# Minibinder variants against a VOC domain-containing protein

Target, a VOC domain-containing protein: MAAPRSLFHLAYHVRDLNVSRQFYKSVLGCREGRSTDTWVDFDFFGHQISLHLGEPFKTTNTGKVGDHMVPMPHLGVILEYPEWRSLADRLIDAKTEFVMEPQIRFEGQPGEQYTMFFRDPSGNPIEVKGFKDLATVYNA

Starting binder: GLTPAEQFLLKARNALESAKRDGTYTKDEARFMLKVFKHIAERKKYEGLTLEQLEEIFEEIWG

Here is the predicted structure of the unmutated complex.
Amino acid sequence: MAAPRSLFHLAYHVRDLNVSRQFYKSVLGCREGRSTDTWVDFDFFGHQISLHLGEPFKTTNTGKVGDHMVPMPHLGVILEYPEWRSLADRLIDAKTEFVMEPQIRFEGQPGEQYTMFFRDPSGNPIEVKGFKDLATVYNA
Amino acid sequence: GLTPAEQFLLKARNALESAKRDGTYTKDEARFMLKVFKHIAERKKYEGLTLEQLEEIFEEIWG
Repeated sequence: MAAPRSLFHLAYHVRDLNVSRQFYKSVLGCREGRSTDTWVDFDFFGHQISLHLGEPFKTTNTGKVGDHMVPMPHLGVILEYPEWRSLADRLIDAKTEFVMEPQIRFEGQPGEQYTMFFRDPSGNPIEVKGFKDLATVYNA
Repeated sequence: GLTPAEQFLLKARNALESAKRDGTYTKDEARFMLKVFKHIAERKKYEGLTLEQLEEIFEEIWG
């Protein structure tokens, strides 16, 4: 099976590299890559993120999603349901305070999806979607 | 009107009943929905809301 042509990359600030390592590694299950005293790379579900020590970017709760106002901007990933479910279980077990708790959106419709929205230890907003069939990501 | 606890329990009941009627959700998936509702209940701490109430709703619908 051929690898994807490209990977997504995003860099953003975190307040503490070691606290972030604990969260991204142990809770999110991300594999750590290269690092220095001021940044660390992670394999974020097949894409690369770089966490840099510094003041996190500002967000506003201006994204309307159903009955929720979610932070903008935010990052995310779309997973197959078993992986999404495994992650949701780990987040719940870690006592995560969700912006949007694990839930189904568009239930019974084309493009039915699972979603959850949380913050990392620095307040960076992360949305993770889940689909039982990834071929349906853009269905409506 | 309904108290926050009563609104939450109604929301939980409706979600669990809808999942049962869907016919494509397993009891394991419904148990996960229960886990999420319990997590929310533990964090919100609405007066009069207990984890046992959620368990009773689940058993009534999916037991």

All structures and outcomes here are computed predictions of the interface, and none has been tested by experiment.

## E42M

Binder residue E42, on helix 2, only grazes the target's K95. Replacing it with methionine is predicted to be tolerated, with no gain. M42 finds no lasting partner, which suggests that the position contributes little. The starting design remains the reference, the best design so far and the one against which each candidate is judged.

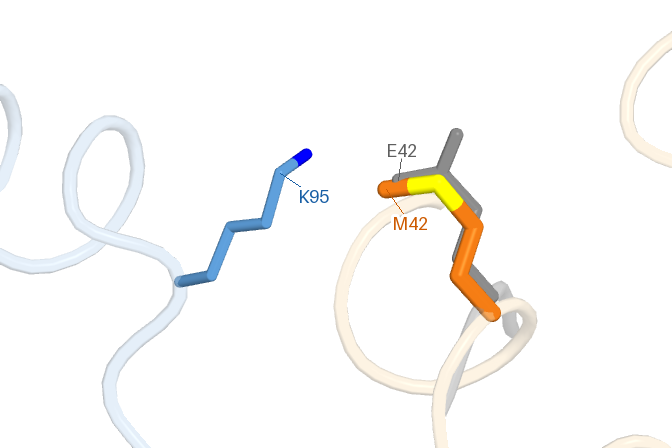
E42M beside target K95, with the old side chain in gray, the new one in orange and the target in blue. Here and below, any dashes link polar atoms that lie close in one sampled model; the text follows the consensus of the predictions, so the two can differ.

## K35H and I40Y

On binder helix 2, K35 forms salt bridges with target D89 and D93 and rests against I92, while the binder's I40 lies against target E101. Mutating them to histidine and tyrosine, respectively, is computed to be unfavorable. The candidate cannot be placed reliably on the target, so its contacts are unknown. Lost charge pairing is a plausible cause, but the bulkier tyrosine could also contribute.

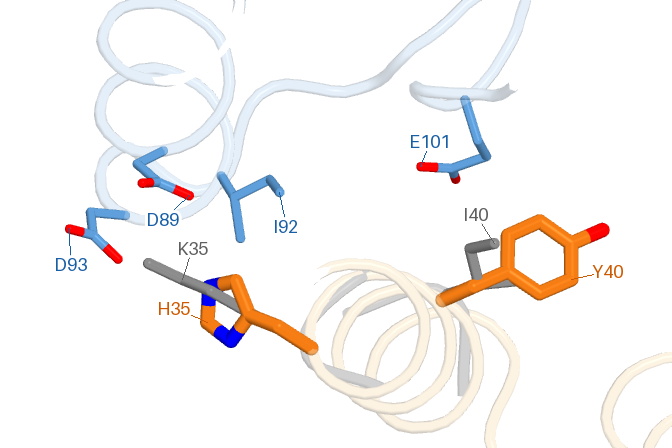
K35H and I40Y with target D89, I92, D93 and E101.

## A19H and K35M

This candidate puts histidine in place of A19, a helix 1 residue with no stable target contact, and methionine in place of K35, the partner of target D89, I92 and D93. The pair is predicted to be damaging, and no dependable binding arrangement emerges. Methionine keeps much of lysine's length but cannot form salt bridges. That may explain the result, although the two mutations are not separated.

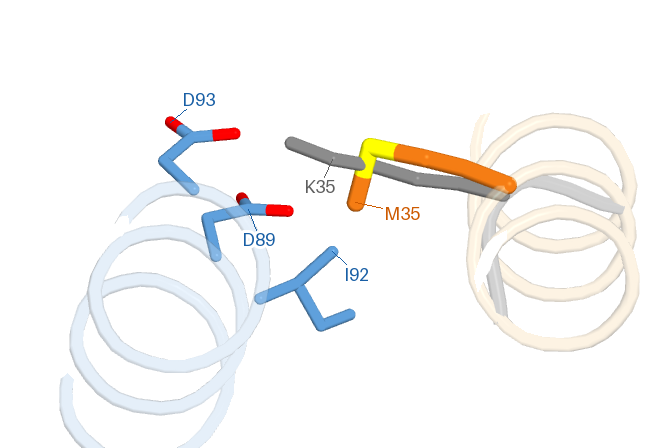
K35M laid onto the reference pose, with target D89, I92 and D93.

## G1S

The binder's first residue, a glycine with no persistent contact to the target, becomes serine. The change is computed to be neutral. Serine does not engage the target either, so a small polar group at this end of the chain probably has little bearing on the interface.

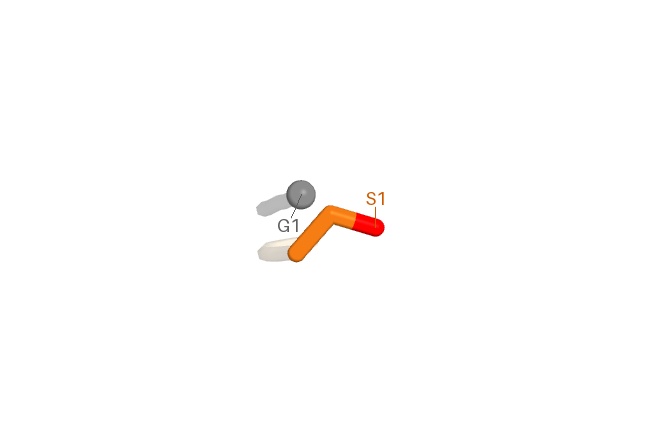
G1S, with no target residue near enough to be drawn.

## K35R

Arginine replaces binder K35, which bridges to target D89 and D93 and leans on I92. This mutation is predicted to be tolerated, and the reference stays as it is. R35 keeps those interactions and adds a hydrogen bond to the D89 backbone, while binder Y25 gains contact with target E107. Either long, positive side chain appears to suit this acidic stretch of target helix.

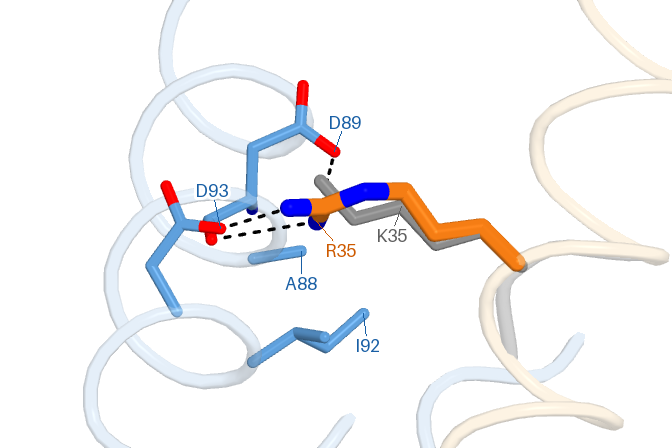
K35R with target A88, D89, I92 and D93.

## K35I and H39L

Isoleucine replaces binder K35 opposite target D89, I92 and D93, and leucine replaces binder H39 one helical turn away. That histidine sits against target I92, K95 and F98 and hydrogen-bonds to the T96 backbone. Together the mutations are computed to be unfavorable, and the binder's placement becomes uncertain. Aliphatic side chains could cover nonpolar surface here, but they cannot supply the salt bridges or the hydrogen bond, and either loss may matter.

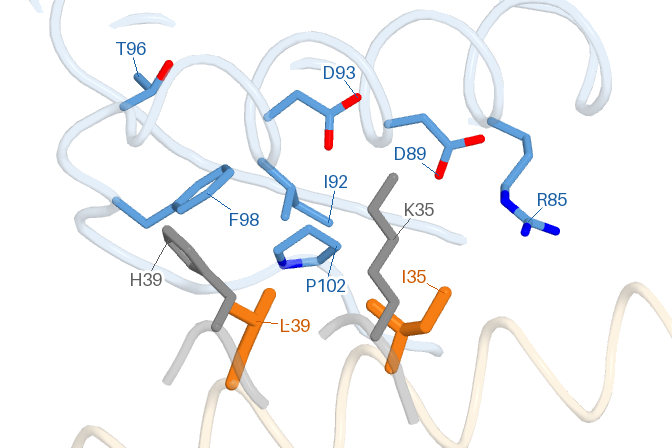
K35I and H39L with target residues including D89, I92, D93, T96 and F98.

## S18Y

S18, on binder helix 1, has no regular partner on the target and is changed to tyrosine. The candidate is predicted to be on a par with the reference and is not carried forward. The new ring reaches target E107, but this added contact seems too modest to make a difference.

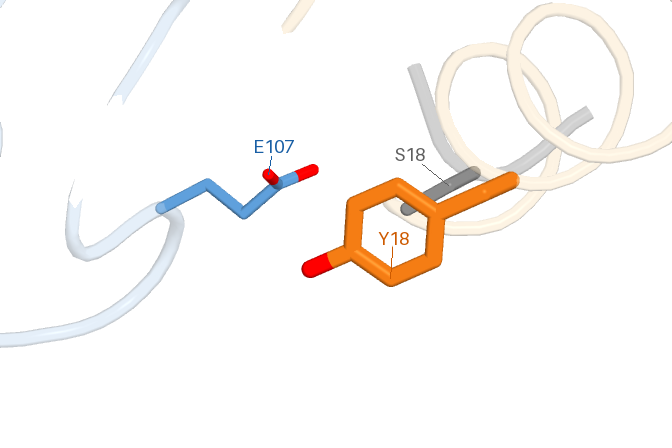
S18Y with target E107.

## K35H

Histidine now replaces binder K35 alone, at its site facing target D89, I92 and D93. The single mutation is computed to be unfavorable and yields no trustworthy pose. Histidine is shorter than lysine and mostly uncharged at neutral pH. Since arginine is tolerated, the likely requirement is a positive charge that can reach the aspartates, which also fits the double mutants carrying histidine, methionine or isoleucine here.

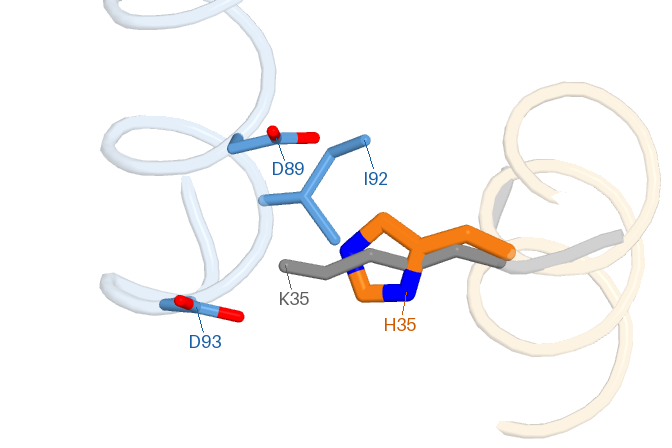
K35H with target D89, I92 and D93.

## A19M

Binder A19, which makes no sustained contact from helix 1, is lengthened to methionine. This is predicted to be strongly advantageous, and the candidate becomes the reference. M19 itself only brushes target I104 and E107, but binder S18 now hydrogen-bonds to E107 and binder Y25 settles against it. The flexible, nonpolar side chain may help seat this region against the target loop, though its own light contacts hardly explain so large a gain.

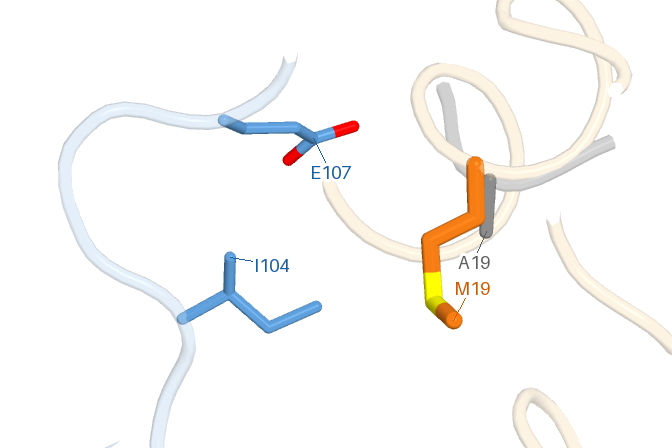
A19M with target I104 and E107.

## Y25P

In the binder loop between helices 1 and 2, Y25 lies against target I104 and E107 and hydrogen-bonds to E112. Proline in its place is computed to be highly unfavorable. P25 retains only the I104 contact. New interactions of binder E29 with target Y114, and of binder M33 with target P102 and Q103, do not compensate. Besides removing contacts, proline restricts the backbone and lacks an amide hydrogen, so it may force an unsuitable loop shape.

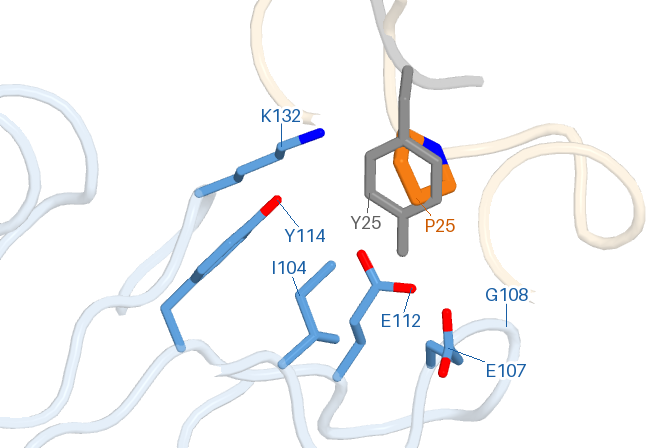
Y25P with target I104, E107, G108, E112, Y114 and K132.

## T24Y and H39A

Binder loop residue T24, in slight contact with target K132, becomes tyrosine. Binder H39, which meets target I92, K95, F98 and the T96 backbone, becomes alanine. The combination is predicted to be damaging. Y24 still only skims K132, and A39 keeps just a faint contact with I92, although binder E42 gains a salt bridge to target K95. The loss of histidine's packing and hydrogen bond is a plausible cause, but neither mutation is tested alone.

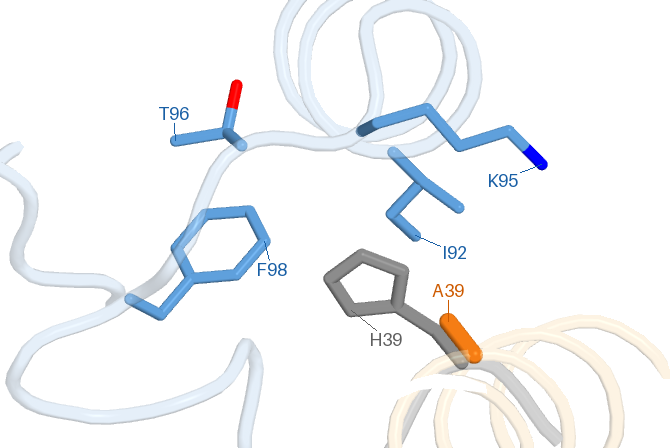
H39A with target I92, K95, T96 and F98.

## E29V

E29, early in binder helix 2, forms a salt bridge with target K132. Valine here is predicted to be tolerated, leaving the reference unchanged. V29 rests against target Y114 instead. Elsewhere, binder S18 loses its hydrogen bond to target E107, and binder D22 is no longer close to the like charge of target E112. These gains and losses may roughly cancel.

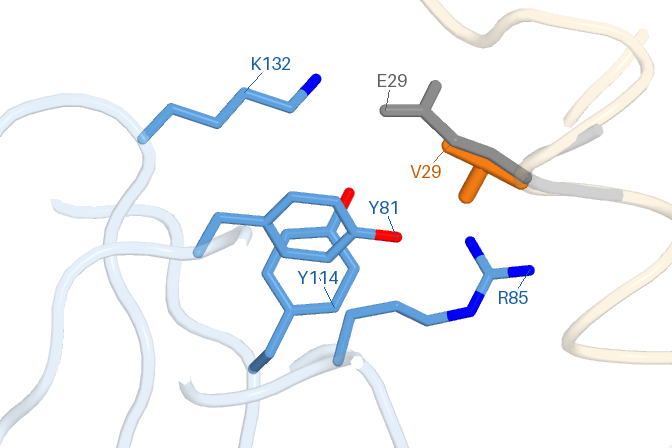
E29V with target Y81, R85, Y114 and K132.

## D22H

D22 on binder helix 1 holds a negative charge near target E107 and E112, which are also acidic. Its mutation to histidine is computed to be favorable and joins A19M in the reference. H22 lies against E107 and hydrogen-bonds to its backbone. The benefit probably comes from relieving charge repulsion while keeping a polar group that can engage the target loop.

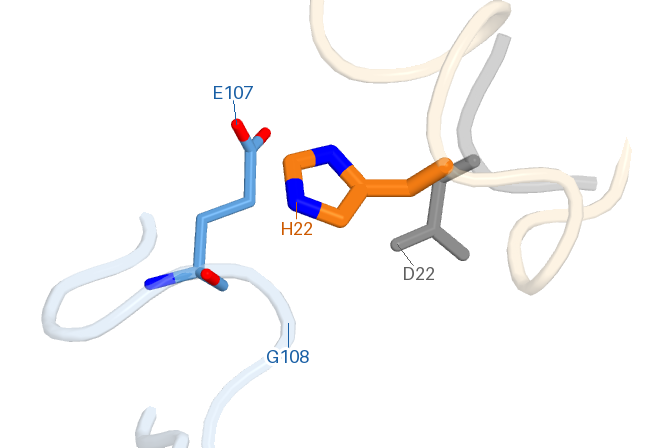
D22H with target E107 and G108.

## F32V and H39F

F32 on binder helix 2 nestles among target W84, R85, A88, D89, I92 and P102. It becomes valine, while binder H39, the partner of target I92, K95, T96 and F98, becomes phenylalanine. The result is predicted to be severely damaging, with no credible docked structure. Valine is probably too small to fill the space left by the ring, and phenylalanine cannot make histidine's hydrogen bond. How much each mutation costs is unresolved.

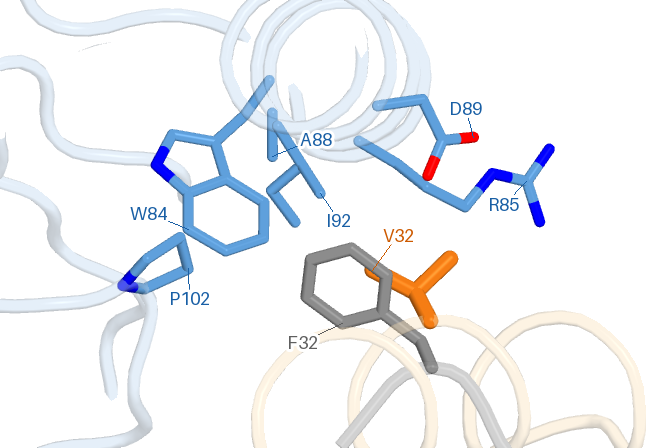
F32V with target W84, R85, A88, D89, I92 and P102.

## Y25S and E29D

Serine replaces binder Y25, which contacts target I104, E107 and E112, and aspartate replaces binder E29, which pairs with target K132. This double mutation is predicted to be advantageous, and both changes enter the reference.

S25 makes only light contact with target I104, Y114 and K132. D29 keeps the K132 salt bridge, adds one to target R85, and both touches and hydrogen-bonds to target Y81. Binder T24 gains hydrogen bonds to target E112 and, through its backbone, K132, while the backbone of binder M19 bonds to target E107. The smaller side chains may allow a closer polar fit, but the credit belongs to the pair.

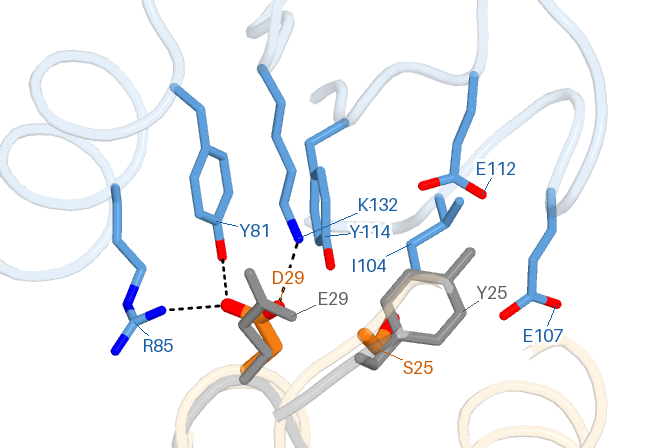
Y25S and E29D with target Y81, R85, I104, E107, E112, Y114 and K132.

## H22R and F32Y

Binder H22, now resting on target E107 and G108, becomes arginine. Binder F32 becomes tyrosine in the pocket formed by target W84, R85, A88, D89, I92 and P102. The candidate is computed to be very unfavorable.

The pose shifts, with R22 lying along target G108, Q109 and P110. Y32 hydrogen-bonds to target D89 and the R85 backbone but leaves W84, A88, I92 and P102. Hydrogen bonds from binder S18, M19 and T24 also disappear. The hydroxyl may draw the ring out of its largely nonpolar seat, though arginine could also drive the shift.

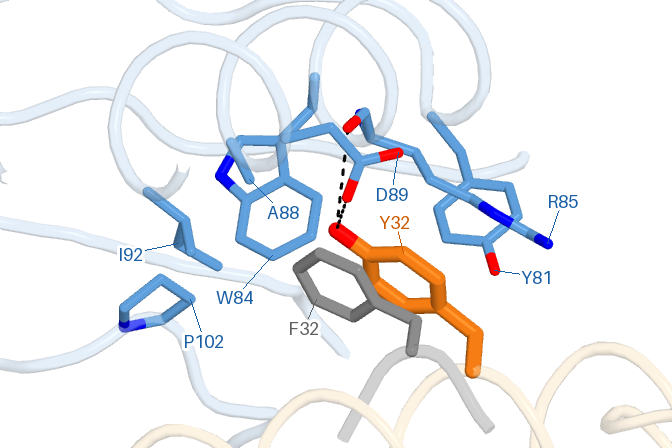
F32Y with target Y81, W84, R85, A88, D89, I92 and P102.

## S25F and D28E

Phenylalanine replaces binder S25, which lightly meets target I104, Y114 and K132, and glutamate replaces binder D28, which is salt-bridged to target R85. These changes are predicted to be highly damaging. F25 contacts target I104 and E107, while E28 trades the salt bridge for a hydrogen bond from its backbone to R85. Binder T24 loses its hydrogen bonds, and binder D29 no longer rests against target Y81. Added bulk at either position may upset the close fit around the loop.

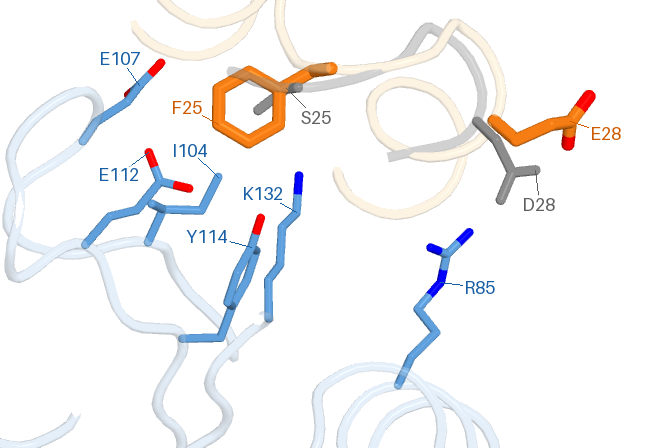
S25F and D28E with target R85, I104, E107, E112, Y114 and K132.

## S18Y and F32W

Binder S18, hydrogen-bonded to target E107, becomes tyrosine, and binder F32, seated between the target helix and P102, becomes tryptophan. The pair is computed to be strongly unfavorable. Y18 engages target E107, G108 and E112. W32 stays against target W84, R85, A88 and D89 and hydrogen-bonds to D89, but loses I92 and P102. Binder M19 also loses its hydrogen bond to target E107, and binder H22 comes off that loop. S18Y is tolerated alone in an earlier background, so the larger ring at position 32 is the likelier cause.

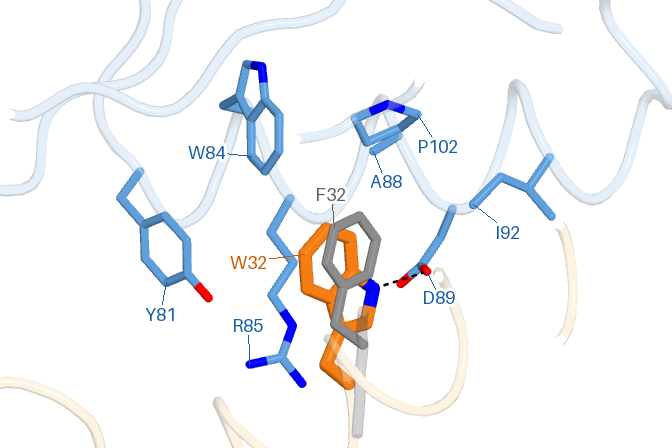
F32W with target Y81, W84, R85, A88, D89, I92 and P102.

## The resulting design and the target's preferences

The best design overall carries A19M, D22H, Y25S and E29D. Its interface is confidently modelled and is computed to be far more favorable than that of the starting binder.

Final binder: GLTPAEQFLLKARNALESMKRHGTSTKDDARFMLKVFKHIAERKKYEGLTLEQLEEIFEEIWG

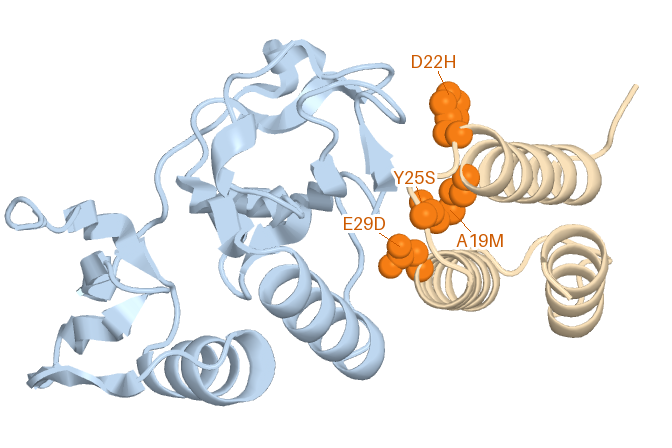
The whole final complex, with the target in pale blue, the binder in pale orange and side chains that differ from the start as orange spheres.

On binder helix 2, the predictions favor phenylalanine at position 32, fitted between the target helix and P102, and lysine or arginine at 35, facing target D89 and D93. They also favor histidine at 39, which combines packing with a hydrogen bond to the target's T96 backbone. The evidence for positions 32 and 39 comes only from double mutants. Aspartates at binder 28 and 29 complement the basic patch of target R85 and K132.

On helix 1 and the following loop, the predictions favor methionine at 19, near target I104, and a largely neutral histidine at 22, beside target E107. A small serine at 25, together with aspartate at 29, appears to let binder T24 hydrogen-bond to the target.

They argue against an acidic residue at binder 22, proline at 25 and loss of the positive charge at 35. Enlarging positions 25 and 28 together is also disfavored, as is every tested combination that replaces the binder's F32 or H39.